# Recognizing a Loop-Rich Surface with a Helical Minibinder

A surface that mixes carboxylates, exposed backbone and nonpolar patches poses a compound problem: a partner must repay the cost of stripping water from the polar groups while fitting closely against the rest. The target here, TRAF-interacting protein with FHA domain-containing protein A from Cyprinidae, presented such a site to a three-helix minibinder of 63 residues. All structures and binding effects described here were computed rather than measured.

Target sequence: MNDNSKLETEELLTCLHINLFHPNQASRPLFHNLPLNQPYKMDAEDPLRLGRDGQTCIFALNDTSVSRKQLSIQVYKKDGSPFLSFMIQNMSQKVKLMVGGSELRYHERAELDDKVLCRFGRYELLIWQEPGDSENKFEVLFETCNAPPSQELGIDVPCKPPVLDTGMPWRNFENGAPVSQEPLESDETVVLV

Starting binder sequence: SLARLEERFRRLFEKFMEEHGKSRKLFDQYMDRFERVARIPGAYEYFKDLFERMRREFEEALQ

This is the structural model for those sequences.
Amino acid sequence: MNDNSKLETEELLTCLHINLFHPNQASRPLFHNLPLNQPYKMDAEDPLRLGRDGQTCIFALNDTSVSRKQLSIQVYKKDGSPFLSFMIQNMSQKVKLMVGGSELRYHERAELDDKVLCRFGRYELLIWQEPGDSENKFEVLFETCNAPPSQELGIDVPCKPPVLDTGMPWRNFENGAPVSQEPLESDETVVLV
Amino acid sequence: SLARLEERFRRLFEKFMEEHGKSRKLFDQYMDRFERVARIPGAYEYFKDLFERMRREFEEALQ
Repeated sequence: MNDNSKLETEELLTCLHINLFHPNQASRPLFHNLPLNQPYKMDAEDPLRLGRDGQTCIFALNDTSVSRKQLSIQVYKKDGSPFLSFMIQNMSQKVKLMVGGSELRYHERAELDDKVLCRFGRYELLIWQEPGDSENKFEVLFETCNAPPSQELGIDVPCKPPVLDTGMPWRNFENGAPVSQEPLESDETVVLV
Repeated sequence: SLARLEERFRRLFEKFMEEHGKSRKLFDQYMDRFERVARIPGAYEYFKDLFERMRREFEEALQ
């Protein structure tokens, strides 16, 4: 008799829940290209990319107001932790990403706490984790919310400072062309006095 | 779905006890993570007895 009973040791995959809301979700097929309500298995080495462009993003939003690459979530190893940790990065030059109480500009990153509200444009993403013991894989579960998650709670709690300049040298690119160069209407007009 | 989360906690803890049941450092990390994940309205009352039993079971295993 083959003694394959020791194959019963199952890994529990971390489940990264992403609960989506947009005020126009009932009238527009914004989430049509997402695998809603089904766990999607991912390798821990692969970045979870979300954006409008389905060629460069594994998960696509059907919305022209979303950047081609909007954000990326990556697994990282935290010293001494038996659990996967996640880092979120804003990939959009035109839209800021709010992560809890922190504002992320282009290429800026933040750790994902166990439960955190992320916002960009009119999207709200409530991201929370069920822990697992796999080092190599995790699951993503997309679901939609009937009401804005921000409505449940005062959501901007700045409980940790943004980590802005801990990058590699080459990640300190300041693509920071001044993003605010649209004051043509307000400031120039006011000066006419 | 507190019941689903409870089942996950039980399975993780059971596997921890089999593989790492002597490590207080690792035990503390597991319990800390469980308690943080359980910061859901109403969940503290649901889970507090479970977490106390886990702590007791760990301490007994150290003897």

In the starting model, binder helix 1 lay against target Leu12, Leu13 and the stretch from Glu130 to Asp133. Helix 2 reached from the target's Gly80–Phe83 loop to its Asp114 and Pro131. In each round, a script made substitutions in the working design, the best design up to that point.

## Round 1: Q29H

Gln29, on binder helix 2, hydrogen-bonded to the backbone of target Gly80 and rested against Pro82. The predicted verdict on Q29H was greatly reduced binding, and glutamine stayed.

The variant could not be placed reliably on the target. A rigid imidazole may have fitted this loop less readily than a flexible side chain.

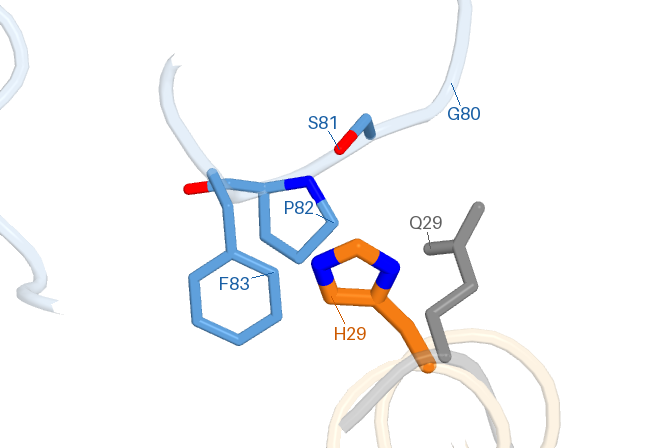
Q29H overlaid on the earlier pose near target Gly80 to Phe83, with the old side chain gray, the new one orange and target residues blue. The close-ups each come from a single predicted structure, whose polar contacts are dashed; the discussion ignores those that don't recur across predictions.

## Round 2: K15H and R33A

Lys15 on helix 1 formed a salt bridge with target Asp133. Arg33 on helix 2 paired with target Asp114, hydrogen-bonded to Gln129 and touched Phe83 and Pro131. In the K15H/R33A mutant, modelled binding was diminished, and the pair was discarded.

His15 only grazed target Asp133, and Ala33 retained Phe83 alone. Histidine, short and mostly neutral, was probably a poor partner for the carboxylate, but the round did not separate the substitutions.

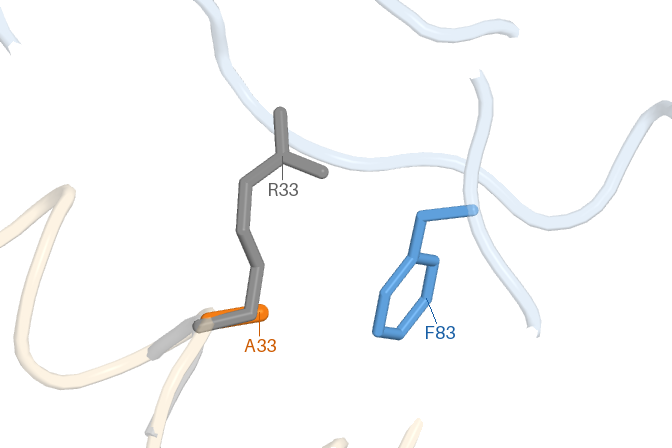
R33A beside target Phe83, with the old binder overlaid on the new pose.

## Round 3: R8F and R36E

Arg8 on helix 1 hydrogen-bonded to the target backbone at Leu13 and Pro131 and also contacted its Leu12 and Glu130. Arg36 on helix 2 paired with target Asp114. The R8F/R36E variant was dropped, being predicted to bind far worse.

No dependable bound arrangement emerged. Phenylalanine's side chain cannot donate hydrogen bonds, and glutamate would face a like charge, so either change could have been responsible.

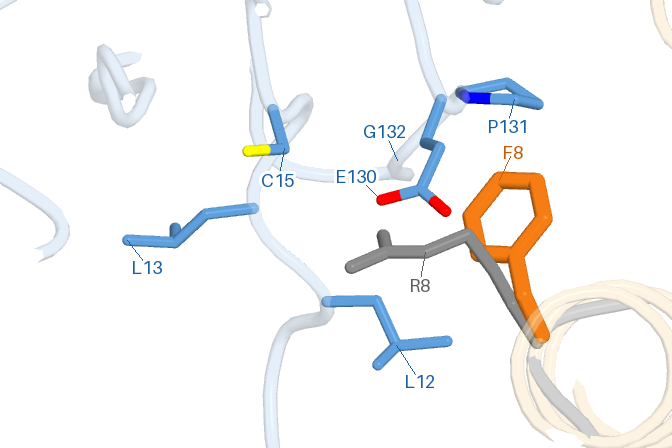
R8F overlaid on the earlier pose, among target Leu12, Leu13, Glu130 and Pro131.

## Round 4: H20Y

His20 on helix 1 had no lasting contact with the target. Following H20Y, the target was expected to be bound about as well as by the working design, which was retained.

Tyr20 found no steady partner either, which probably explained the indifference.

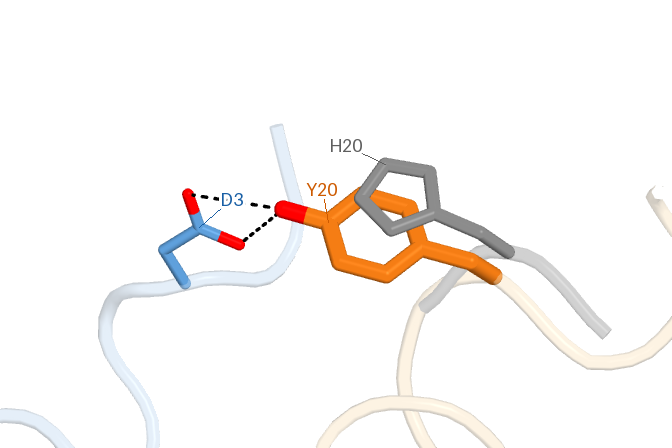
H20Y shown with target Asp3.

## Round 5: Y30E

Tyr30 on helix 2 lay against target Pro82 and Phe83. The computed verdict on Y30E was sharply reduced binding, so tyrosine remained.

The model gave no trustworthy placement for the variant. Aromatic rings sit well against proline and phenylalanine, whereas a carboxylate would presumably have shed water there with little compensation.

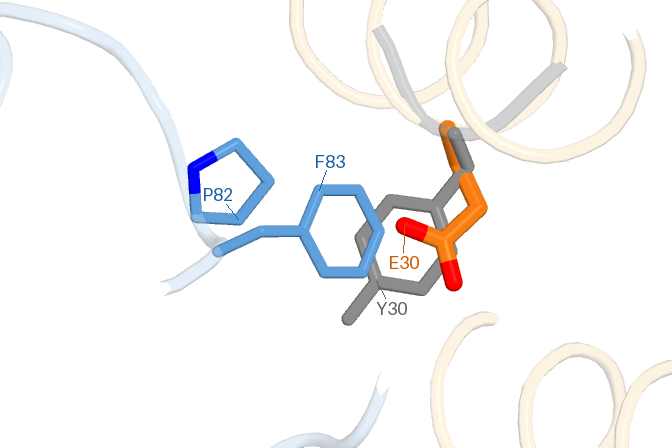
Y30E overlaid on the earlier pose beside target Pro82 and Phe83.

## Round 6: K15R

Binder Lys15 touched only target Asp133, its salt-bridge partner. In mutant K15R, predicted binding was enhanced, and this became the working design.

Arg15 kept the salt bridge, hydrogen-bonded to the backbone of target Thr9 and lay along Thr9, Glu10 and Glu11. Its longer reach and broad guanidinium group apparently let it join two separate stretches of the target without any change in charge.

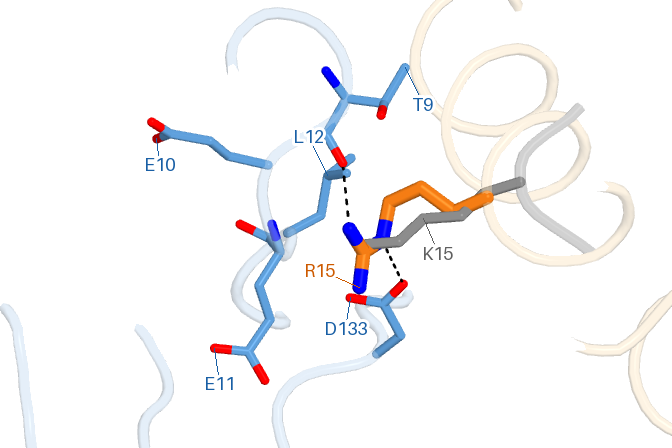
K15R with target Thr9, Glu10, Glu11, Leu12 and Asp133.

## Round 7: L26I and E52R

Leu26 on helix 2 touched target Pro82, while Glu52 on helix 3 had no steady target partner. The L26I/E52R variant brought no clear gain or loss in predicted binding and was not adopted.

Neither new residue held a target contact, and binder Arg15 lost its contact with target Glu10. Leucine's packing on the proline may therefore have been worth little.

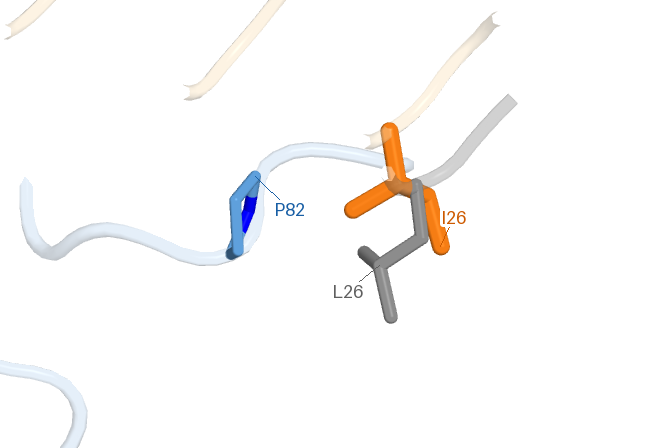
L26I shown with target Pro82.

## Round 8: R33A, R36K and P41V

Along helix 2, Arg33 engaged target Phe83, Asp114, Gln129 and Pro131, Arg36 also paired with Asp114, and Pro41 made no stable contact. Following R33A, R36K and P41V, the target was predicted to be bound better than by the working design, and all three were carried forward.

Ala33 touched only target Phe83, Lys36 maintained the Asp114 salt bridge, and Val41 reached target Trp128. Binder Ile40 gained target Lys115 and Trp128, and binder Val37 gained Glu130. On helix 1, Arg15 lost target Thr9 and Arg8 stopped packing against Pro131.

New nonpolar packing at the end of helix 2, perhaps eased by removing proline, plausibly outweighed the losses. No single substitution could be credited.

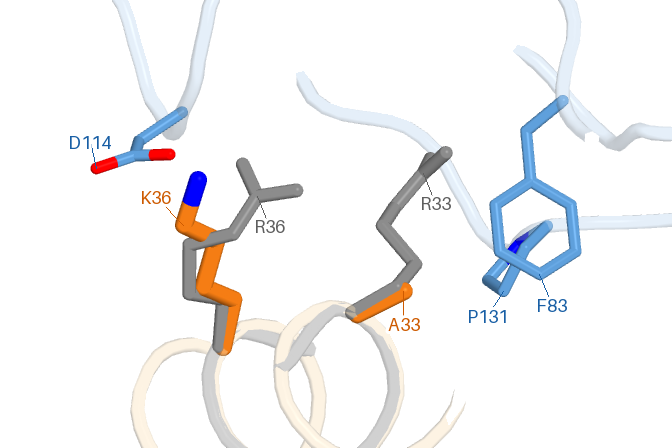
R33A and R36K near target Phe83, Asp114 and Pro131, with the old binder overlaid on the new pose.

## Round 9: L26I

Binder Leu26 still leaned on target Pro82 when L26I was tried alone. The modelled verdict was essentially unchanged binding, and leucine stayed.

The β-branched isoleucine again failed to hold the proline, strengthening the inference that this contact was dispensable.

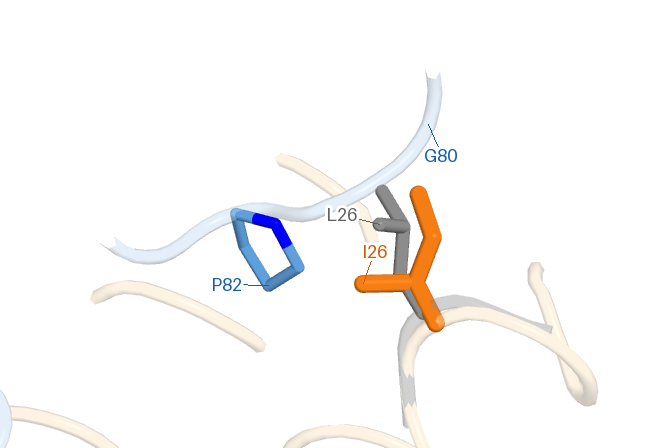
L26I with target Gly80 and Pro82.

## Round 10: R11V

Arg11 on helix 1 rested on target Leu12 and, in this design, hydrogen-bonded to the backbone of target Glu10. In mutant R11V, computed binding was roughly preserved, and the working design stood.

Val11 kept the leucine contact without the hydrogen bond, suggesting that the bond offered little advantage over hydration.

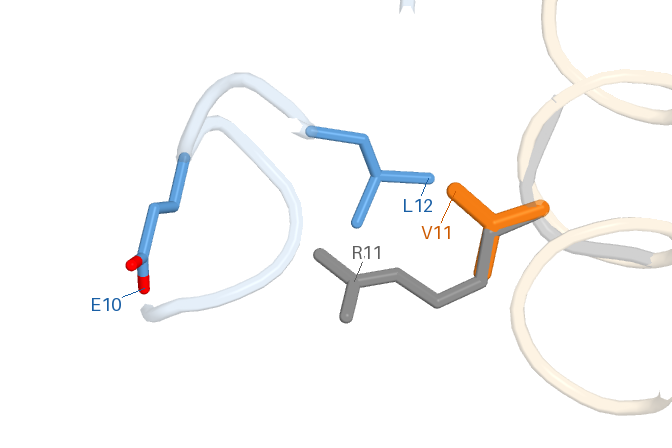
R11V beside target Glu10 and Leu12.

## Round 11: A33V and I40M

On helix 2, Ala33 touched target Phe83, and Ile40 touched target Lys115 and Trp128. The A33V/I40M variant was rejected, with weaker binding predicted.

Val33 added target Pro131, while Met40 added target Asp114 and a backbone hydrogen bond to Lys115. Helix 1 also gained packing, although binder Val37 lost target Glu130. These contacts did not explain the decline. Valine's modest helix propensity or the cost of ordering methionine might have contributed.

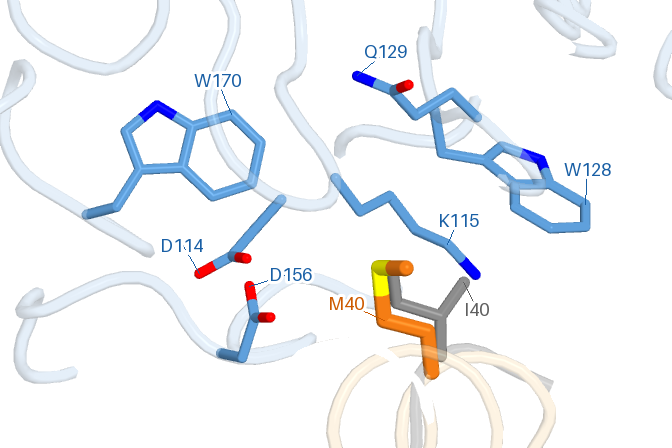
I40M with target residues including Asp114, Lys115 and Trp128.

## Round 12: E19K and K25E

Neither Glu19 on helix 1 nor Lys25 on helix 2 touched the target consistently. Following E19K and K25E, the target was expected to be bound better, and both entered the working design.

The new residues also lacked steady contacts. Elsewhere, binder Arg8 gained target Leu12, and target Pro131 exchanged its contact with binder Leu12 for one with Ala33. Direct contacts offered no clear explanation. With net charge unaltered, the redistribution may have affected helix stability or longer-range electrostatics.

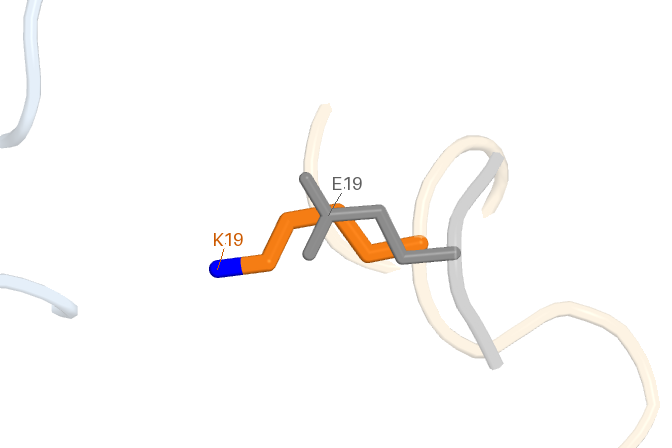
E19K, with no target residue near enough to be drawn.

## Round 13: K36Y

Binder Lys36 lay against target Asp114 and formed a salt bridge with it. The predicted verdict on K36Y was reduced binding, and lysine was kept.

Tyr36 hydrogen-bonded to target Asp114 and the Lys115 backbone, but binder Leu5, Ala33 and Val41 lost target Glu130, Pro131 and Trp128, respectively. Neutral hydrogen bonds seemingly could not replace the ion pair, and the ring may have disturbed the wider fit.

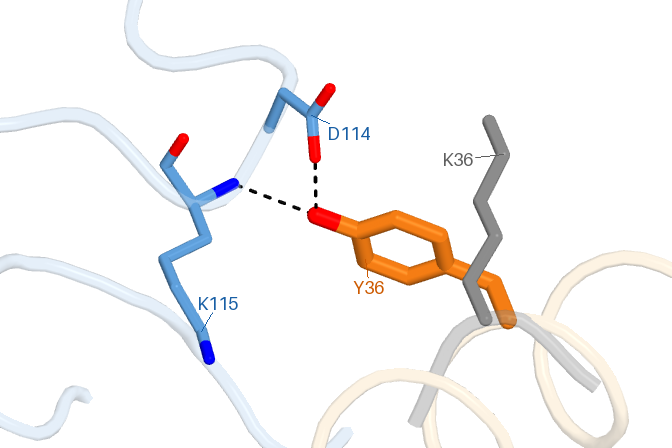
K36Y beside target Asp114 and Lys115.

## Round 14: L26R and I40N

Binder Leu26 touched target Pro82, and binder Ile40 now contacted Asp114, Lys115 and Trp128. In the L26R/I40N mutant, modelled binding was diminished, and neither change was kept.

Arg26 still reached the proline. Asn40 hydrogen-bonded to target Asp114 and made a backbone hydrogen bond to Lys115, but gave up Trp128; contacts along helix 1 also shifted. Losing nonpolar cover on the indole was a plausible cause, though it was not isolated.

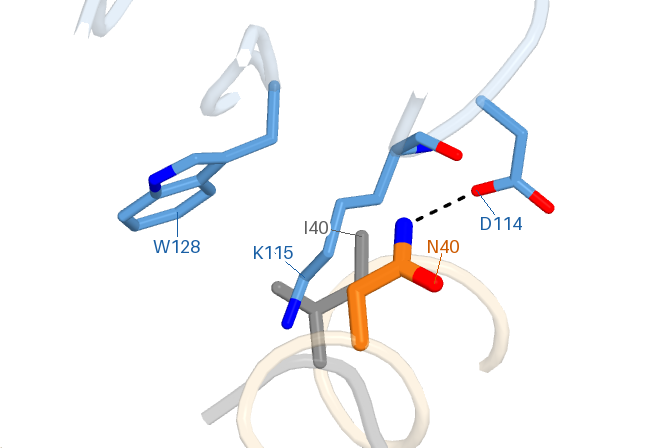
I40N with target Asp114, Lys115 and Trp128.

## Round 15: E18K and Q29M

Glu18 on helix 1 had no regular target partner, while binder Gln29 still engaged the target's Gly80 backbone and Pro82. The E18K/Q29M variant showed no real gain or loss in computed binding and was set aside.

Lys18 merely brushed target Glu8, and binder Val37 lost target Glu130. Met29 fitted against Gly80 and Pro82 without the hydrogen bond. Taken with Q29H, this suggested that a flexible shape mattered more here than polarity.

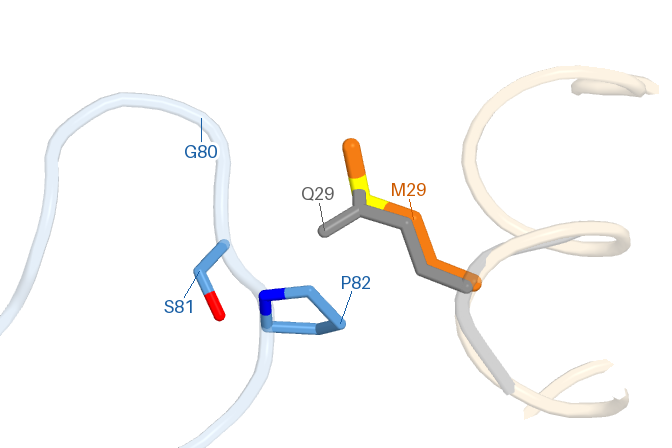
Q29M beside target Gly80, Ser81 and Pro82.

## The resulting design

The best design was that of round 12, carrying K15R, E19K, K25E, R33A, R36K and P41V. It was predicted to bind far better than the starting design, and its interface was modelled with confidence.

Final binder sequence: SLARLEERFRRLFERFMEKHGKSRELFDQYMDAFEKVARIVGAYEYFKDLFERMRREFEEALQ

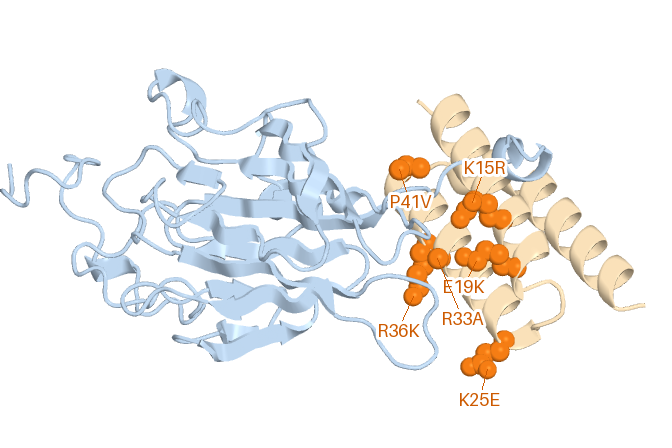
The whole final complex, with the target pale blue, the binder pale orange and side chains that differ from the start as orange spheres.

## What the target asked of a binder

The predictions favored cations opposite the target's acids. Binder Arg4 and Arg8 paired with Glu130, with Arg8 also bonding to target backbone. Arginine outperformed lysine at binder position 15, facing Asp133, and arginine or lysine at position 36 served Asp114.

They also favored nonpolar packing along helix 2: aromatic Tyr30 on target Pro82 and Phe83, Val37 on target Pro131, and Ile40 and Val41 on target Trp128. Alanine sufficed at binder position 33 alongside R36K and P41V. Position 29 accepted flexible glutamine or methionine, while positions 11, 20 and 26 tolerated the single substitutions tried.

The models argued against histidine at binder position 29, a carboxylate at 30 and tyrosine at 36. Less certainly, because the changes came in pairs, they disfavored phenylalanine at 8, histidine at 15, valine at 33, glutamate at 36, and methionine or asparagine at 40. Added hydrogen bonds brought no predicted benefit where the ion pair with target Asp114 or the packing on Trp128 was sacrificed.